Mutational analysis of a minibinder against a protein containing ChW-repeats

The target is a protein containing ChW-repeats, with the modeled sequence: MTMNATVTSSVVGSQTRERQLLMDVLVHLQDIGDLAFHEDEFAGTRGQSRRLEGFQLSFNPRLDGLSMQYMAHLEDIGDVPWVSEGQFIGTRGQSRRLEGFAIKLTGKHASEFTVKYMAHLQGTGDTSWFSDGEFCGTRGQSRRVEGICVKVVKK

The starting minibinder has the sequence: MEIIERQIRSLFRIQQELGGLLIEVAEEHGKDSEEAREIKRAMERTLEQIFALMAERRRLREAEQQ

Co-folded model of the target and the binder:
């Protein structure tokens, strides 16, 4: 039996890719600047000790009844308030670590989807995947995020 | 829509190539060198083009939903 046409994956693993909503991802990287990515792409670097200093997420197209909010934990500032889809969070040109973040879905359709995200962290490498408002990263450890990957999938 | 998607993919390839070059040039000549600054400016121009095409793609996708 083939997979449902509206859901391309029910299998976790390398053989079948989960159906994902289309997203534009922007990150700001130390000494490189802003870079654009899509959903489920690793945005950042590994093995280069390079800070990810901020990011911005949006669905493309924007969706009725479904949006994203996200927050970050920043060096010397701490937790910053949740911002809405399409807004940049973090800093540019201040050599400031982003040390963790969380992403959640909002809107009348939010319960139909899961946002999943992970980070590459200084010293410890790739995290496991986090979901739906869980904090990814660290607080109080001066540990930089060096890259992120974000996707939104239907439950 | 297919033409815009191809253009975005091409610009993403250019972005990746310039990013790799910037890393190499910064290692060889210094991150604040004129060589590195020139590549950063090229990357900024590439990103502006990507955003313009993404905005157009968004407009077309939204029109198709109506």
């Amino acid at each position: 039996m083939t997979m449902n046409a509206t859901v391309t994956s029910s299998v976790v693993g390398s053989q079948t890719r989960e159906r994902q909503l289309l997203m534009d991802v922007l990150v700001h990287l130390q000494d490189i600047g802003d870079l654009a990515f899509h959903e489920d792409e690793f945005a950042g670097t590994r093995g280069q000790s390079r800070r990810l200093e901020g990011f911005q997420l949006s669905f493309n197209p924007r969706l009725d009844g479904l949006s994203m909010q996200y927050m970050a934990h920043l060096e010397d500032i701490g937790d910053v308030p949740w911002v809405s889809e399409g807004q940049f969070i973090g800093t540019r040109g201040q050599s400031r670590r982003l040390e963790g973040f969380a992403i959640k879905l909002t809107g009348k359709h939010a319960s139909e989807f899961t946002v999943k995200y992970m980070a590459h962290l200084q010293g410890t490498g790739d995290t496991s995947w986090f979901s739906d408002g869980e904090f990814c990263g660290t607080r109080g450890q001066s540990r930089r995020v060096e890259g992120i990957c974000v996707k939104v999938v239907k439950k | 829509m297919e033409i815009i998607e191809r253009q975005i993919r091409s610009l993403f390839r250019i972005q990746q190539e310039l990013g790799g070059l910037l890393i190499e040039v910064a290692e060889e000549h210094g991150k604040d060198s004129e060589e590195a600054r020139e590549i950063k400016r090229a990357m900024e121009r590439t990103l502006e083009q990507i955003f313009a095409l993404m905005a157009e793609r968004r407009r077309l996708r939204e029109a198709e939903q109506q």

All structures and effects on binding described here are computed estimates, and none has been tested by experiment.

Round 1 introduces R61G in helix 2 of the binder, and the variant is far inferior to the starting design by the score. R61 lies against target L22 and P61 and hydrogen-bonds to the backbone and side chain of target N60. With glycine, the binder cannot be placed reliably, probably because these contacts vanish and the helix becomes more flexible. The starting design remains the running best.

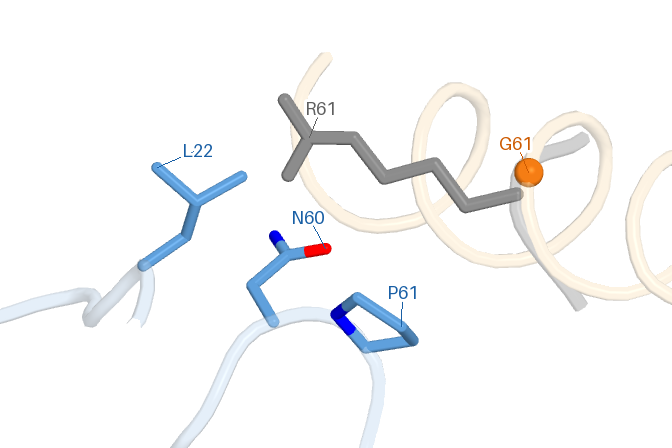
R61G is overlaid on the earlier pose, with the old side chain in gray, the new residue in orange and target L22, N60 and P61 in blue. Only one of the repeated predictions is pictured each time, with dashes for its possible hydrogen bonds; the text follows the consensus of the predictions, so the two can differ.

Round 2 tests Q16S/F51E, which is also far inferior by the score. Binder Q16 only grazes target F37, whereas F51 rests on target L26. The variant has no dependable binding position. A carboxylate facing leucine is a plausible cause, but the two mutations are not tested separately.

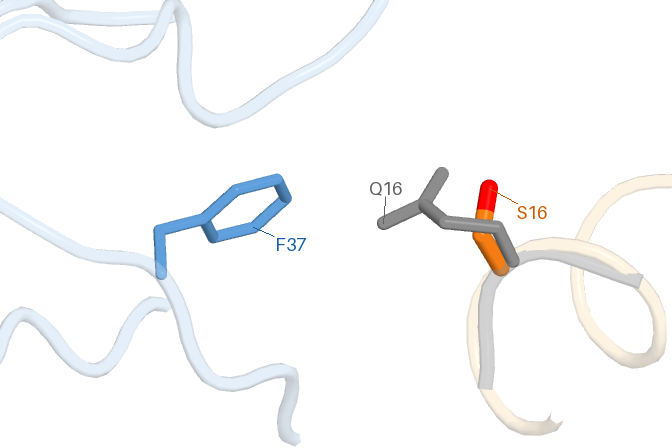
Q16S is overlaid on the earlier pose beside target F37.

In round 3, R58Q is superior by the score and becomes the running best. Binder R58 forms a salt bridge with target D24, hydrogen-bonds to S58 and the F59 backbone, and touches N60. Glutamine instead lies against target R62 and hydrogen-bonds to its backbone. The binder shifts, so that its Q16 engages target F37 and the A36 backbone, its Q15 trades the A36 backbone for that of D34, and its L47 leaves A36. The gain may reflect this reseating as much as the local contact.

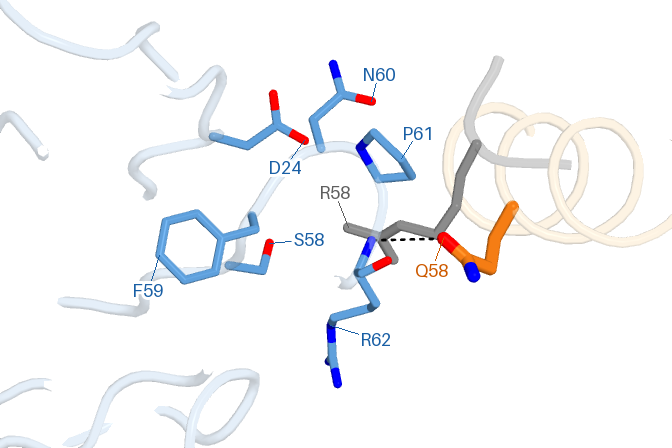
R58Q is shown with target D24, S58, F59, N60, P61 and R62.

Round 4 makes M43K in helix 2, giving a design far inferior to the running best by the score. Methionine covers target I32, and with lysine no reliable complex is predicted. This hydrophobic contact probably cannot accommodate a charge.

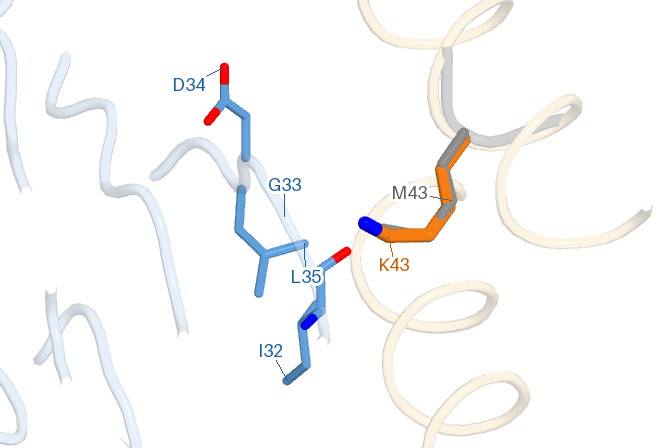
M43K is overlaid on the earlier pose near target I32, G33, D34 and L35.

Round 5 combines A26Q/R61Y, and the pair is superior by the score. A26, in binder helix 1, has no steady partner, whereas glutamine hydrogen-bonds to target R50 and the D31 backbone. Tyrosine preserves the packing against target P61, which is all that R61 retains by this stage. Binder Q15 regains the target A36 backbone, and binder I23 leaves target R50. Neither mutation can be credited alone, and both are carried forward.

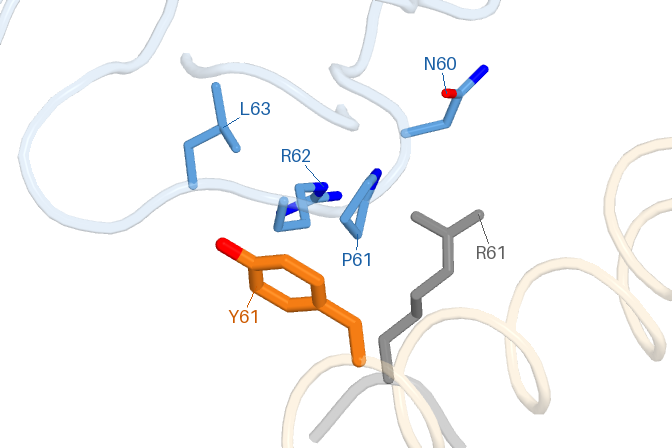
R61Y is shown with target N60, P61, R62 and L63.

In round 6, L47R in helix 2 proves inferior by the score. Leucine lies against target D34. Arginine keeps that contact and adds a salt bridge, but it also approaches target R92, and repulsion between these positive charges may outweigh the new pairing.

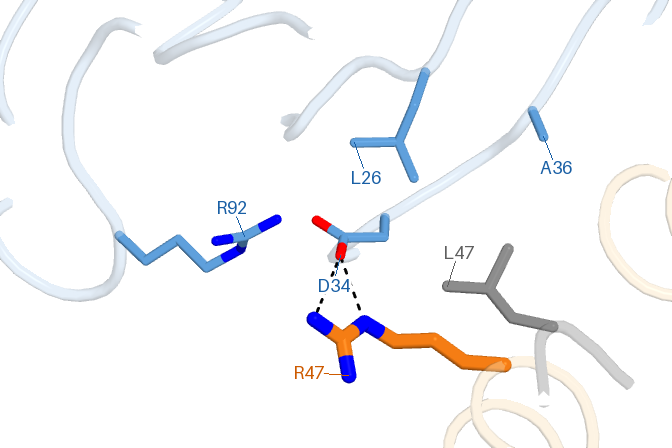
L47R is shown with target L26, D34, A36 and R92.

Round 7 tries L47I, which is about level with the running best by the score. The branched side chain moves its contact from target D34 to L35 and A36. Binder F12 loses target D24, while Q15 and Q16 lose hydrogen bonds to the target backbone at D34 and A36, respectively. The position appears to tolerate either aliphatic residue, and leucine is retained.

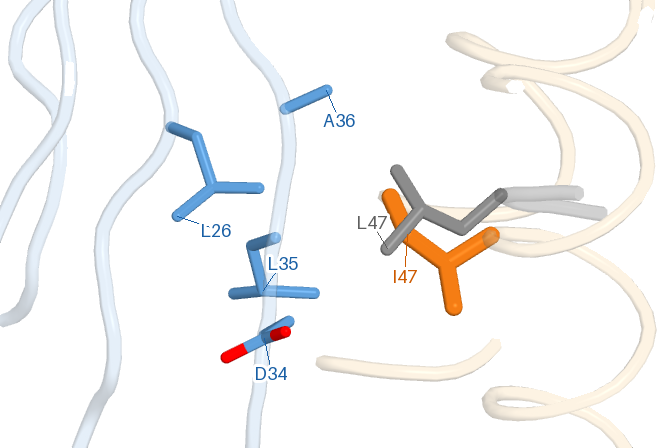
L47I is shown with target L26, D34, L35 and A36.

Round 8 places L22W in binder helix 1 and leaves the score essentially unchanged. Leucine touches target I32, and tryptophan extends the contact to D31. Binder I23 regains target R50, but Q26 loses its hydrogen bonds and Q15 releases the target A36 backbone. Added packing may simply offset lost polar contacts, and the mutation is not kept.

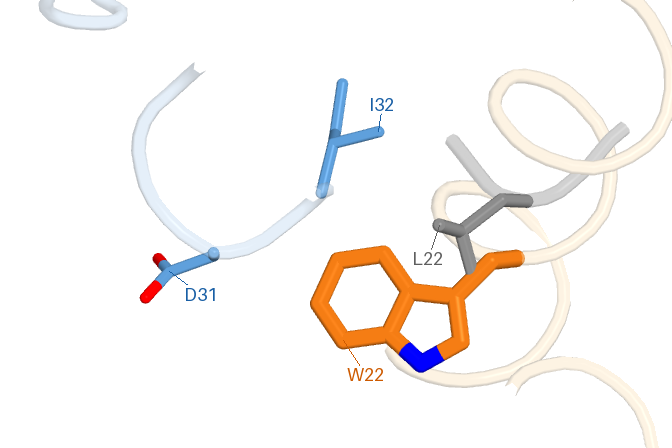
L22W is shown with target D31 and I32.

In round 9, R57P is far inferior by the score. Binder R57 forms a salt bridge with target D24 and lies against N60, whereas proline makes no lasting contact. Binder Q26 also loses its hydrogen bond to target R50. Proline lacks the backbone amide hydrogen that a helix uses, so it probably distorts helix 2 as well.

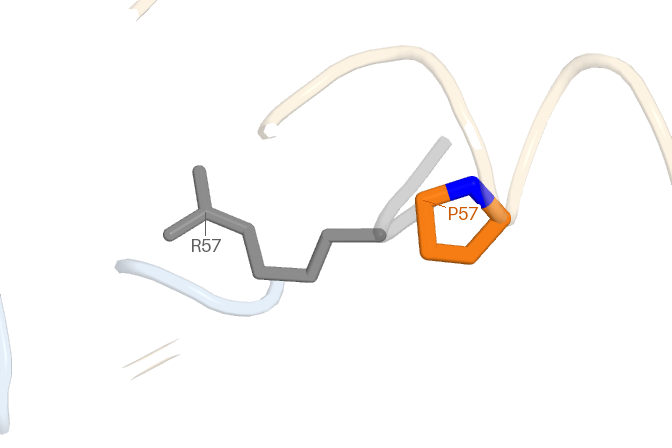
R57P is shown with the old binder overlaid on the new pose and no target residue near enough to draw.

Round 10 tests L22K/R57M, which roughly matches the running best by the score and is not adopted. Lysine keeps the contact with target I32 and adds a hydrogen bond to its backbone. Methionine gives up the salt bridge to target D24 but lies against N60 and P61. Elsewhere, binder E5 gains packing with target L22, and binder I23 with target D31 and R50, while binder Q26, L47 and F51 lose contacts. Unless the lysine compensates for it, the salt bridge seems dispensable, which supports helix disruption as the problem with proline.

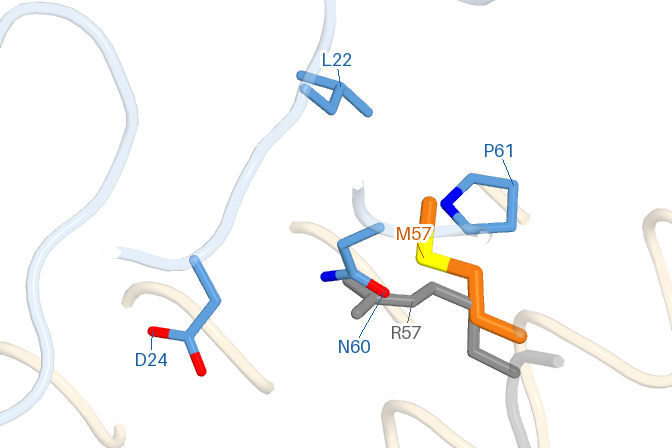
R57M is shown with target L22, D24, N60 and P61.

Round 11 introduces Q16K in helix 1, and the result is inferior by the score. Glutamine touches target F37 and hydrogen-bonds to E41 and the A36 backbone. Lysine keeps F37 and forms a salt bridge with E41, but loses the backbone bond. Binder F12 and Q26 also lose target D24 and R50, respectively. The charge pair appears to be a poor substitute for an amide that engages the target strand.

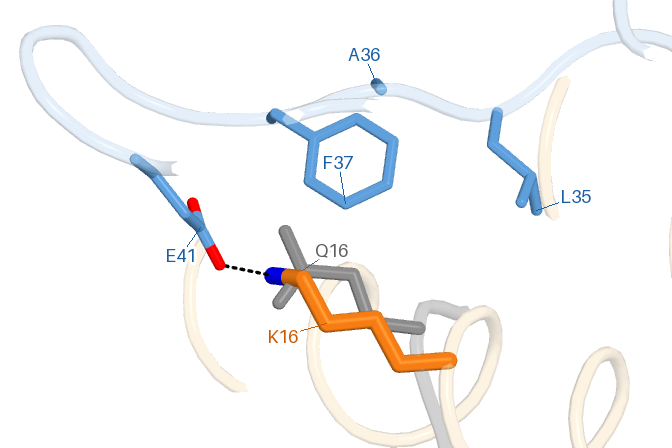
Q16K is shown with target L35, A36, F37 and E41.

In round 12, R9L in helix 1 is likewise inferior by the score. Arginine lies against target H38, hydrogen-bonds to it and forms a salt bridge with E39. Leucine retains only the packing. The binder shifts, its F12 leaving target D24 as its I23 meets target R50, which suggests that the polar contacts of R9 help position the helix.

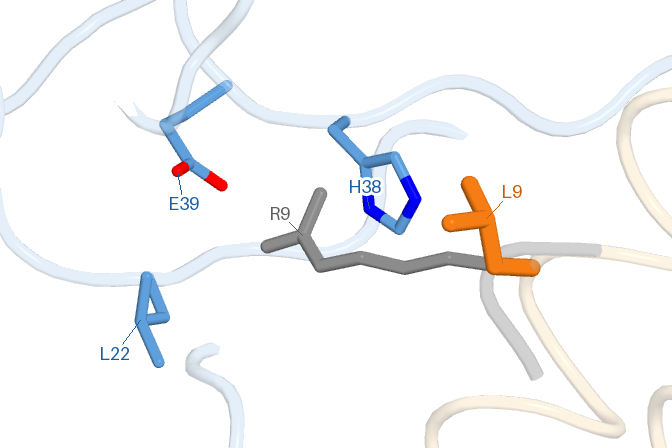
R9L is shown with target L22, H38 and E39.

Round 13 pairs R9W/L22P, and by the score the variant is far inferior. The original residues contact target H38 and E39 from position 9 and target I32 from position 22, but the variant yields no trustworthy complex. A proline within helix 1 and the loss of the arginine's charge could each contribute.

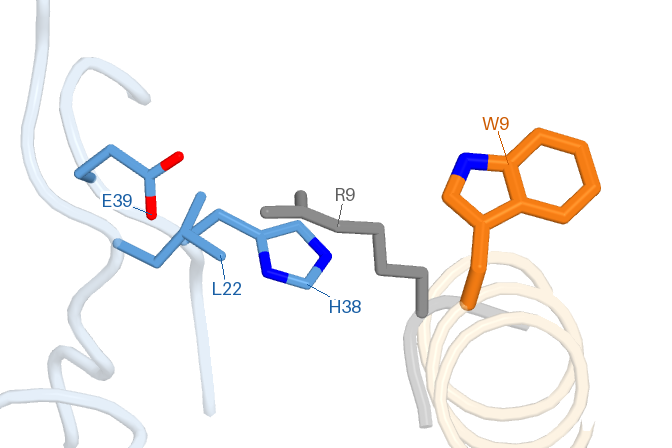
R9W is overlaid on the earlier pose near target L22, H38 and E39.

Round 14 makes the reversion Q58R, which is far inferior by the score. In the running best, Q58 only brushes target P61 and R62. Arginine just reaches target N60 and does not recover its original contacts, so local interactions explain little. The binder shifts, however, with F12 leaving target D24, and Q15 and Q16 losing their bonds to the target backbone at D34 and A36. As in round 3, position 58 seems to influence how helix 1 sits.

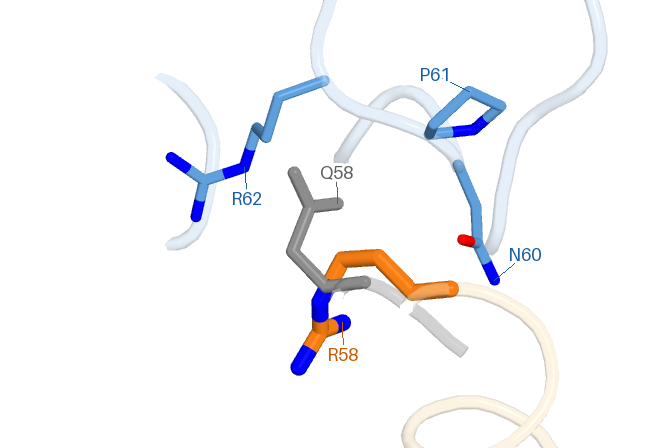
Q58R is shown with target N60, P61 and R62.

In round 15, F12K in helix 1 is superior by the score and becomes the running best. Phenylalanine lies against target D24, A36, F37 and H38. Lysine keeps the packing with A36, F37 and H38, forms a salt bridge with D24, and hydrogen-bonds to H38 and the F37 backbone. Target R50 meanwhile exchanges its hydrogen bond with binder Q26 for contact with binder I23. Lysine probably suits this site because its methylenes supply packing while its amine satisfies polar groups that a phenyl ring cannot.

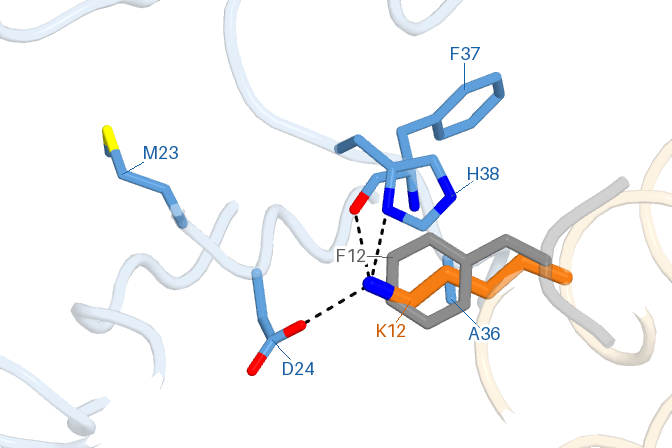
F12K is shown with target M23, D24, A36, F37 and H38.

Round 16 tests Q15K in helix 1, which is far inferior to the running best by the score. Glutamine rests on target L35 and hydrogen-bonds to the backbone of D34 and A36. With lysine, the placement of the binder is uncertain. An amide can both donate and accept hydrogen bonds, whereas lysine only donates, so it probably cannot pair with the strand in the same way.

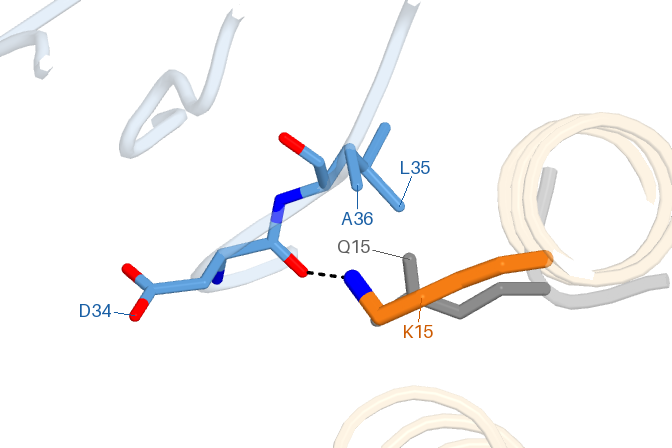
Q15K is overlaid on the earlier pose beside target D34, L35 and A36.

The overall best design carries F12K/A26Q/R58Q/R61Y. It is far superior to the starting design by the score, and its interface is predicted with confidence. Its sequence is: MEIIERQIRSLKRIQQELGGLLIEVQEEHGKDSEEAREIKRAMERTLEQIFALMAERQRLYEAEQQ

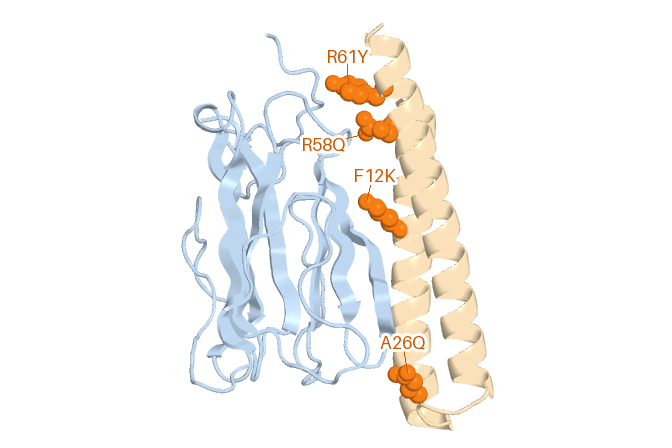
The final complex is shown with the target in pale blue, the binder in pale orange and the side chains that differ from the start as orange spheres.

The predictions favor a binder whose first helix meets the target strand from D34 to H38 with long polar side chains. Binder positions 15 and 16 prefer glutamine, which bonds to the strand's backbone, over lysine. Position 12 prefers lysine to phenylalanine beside target D24, and position 9 favors arginine facing target H38 and E39. Nonpolar contacts accompany these, with binder L22, I23 and M43 around target I32, and binder L47 and F51 on target L26. Near target P61 and R62, the models favor glutamine over arginine at binder position 58. Tyrosine at 61 is favored jointly with glutamine at 26, which reaches target D31.

Binder positions 22 and 57 appear to accept other long side chains, and position 47 accepts isoleucine. For predicted binding, the changes to avoid are a positive charge at 43 or 47, glycine at 61, proline within the helices and, less certainly, an acid at 51. A new salt bridge is not sufficient in these models, and seems to help only where it preserves packing and backbone hydrogen bonds and stays clear of like charges.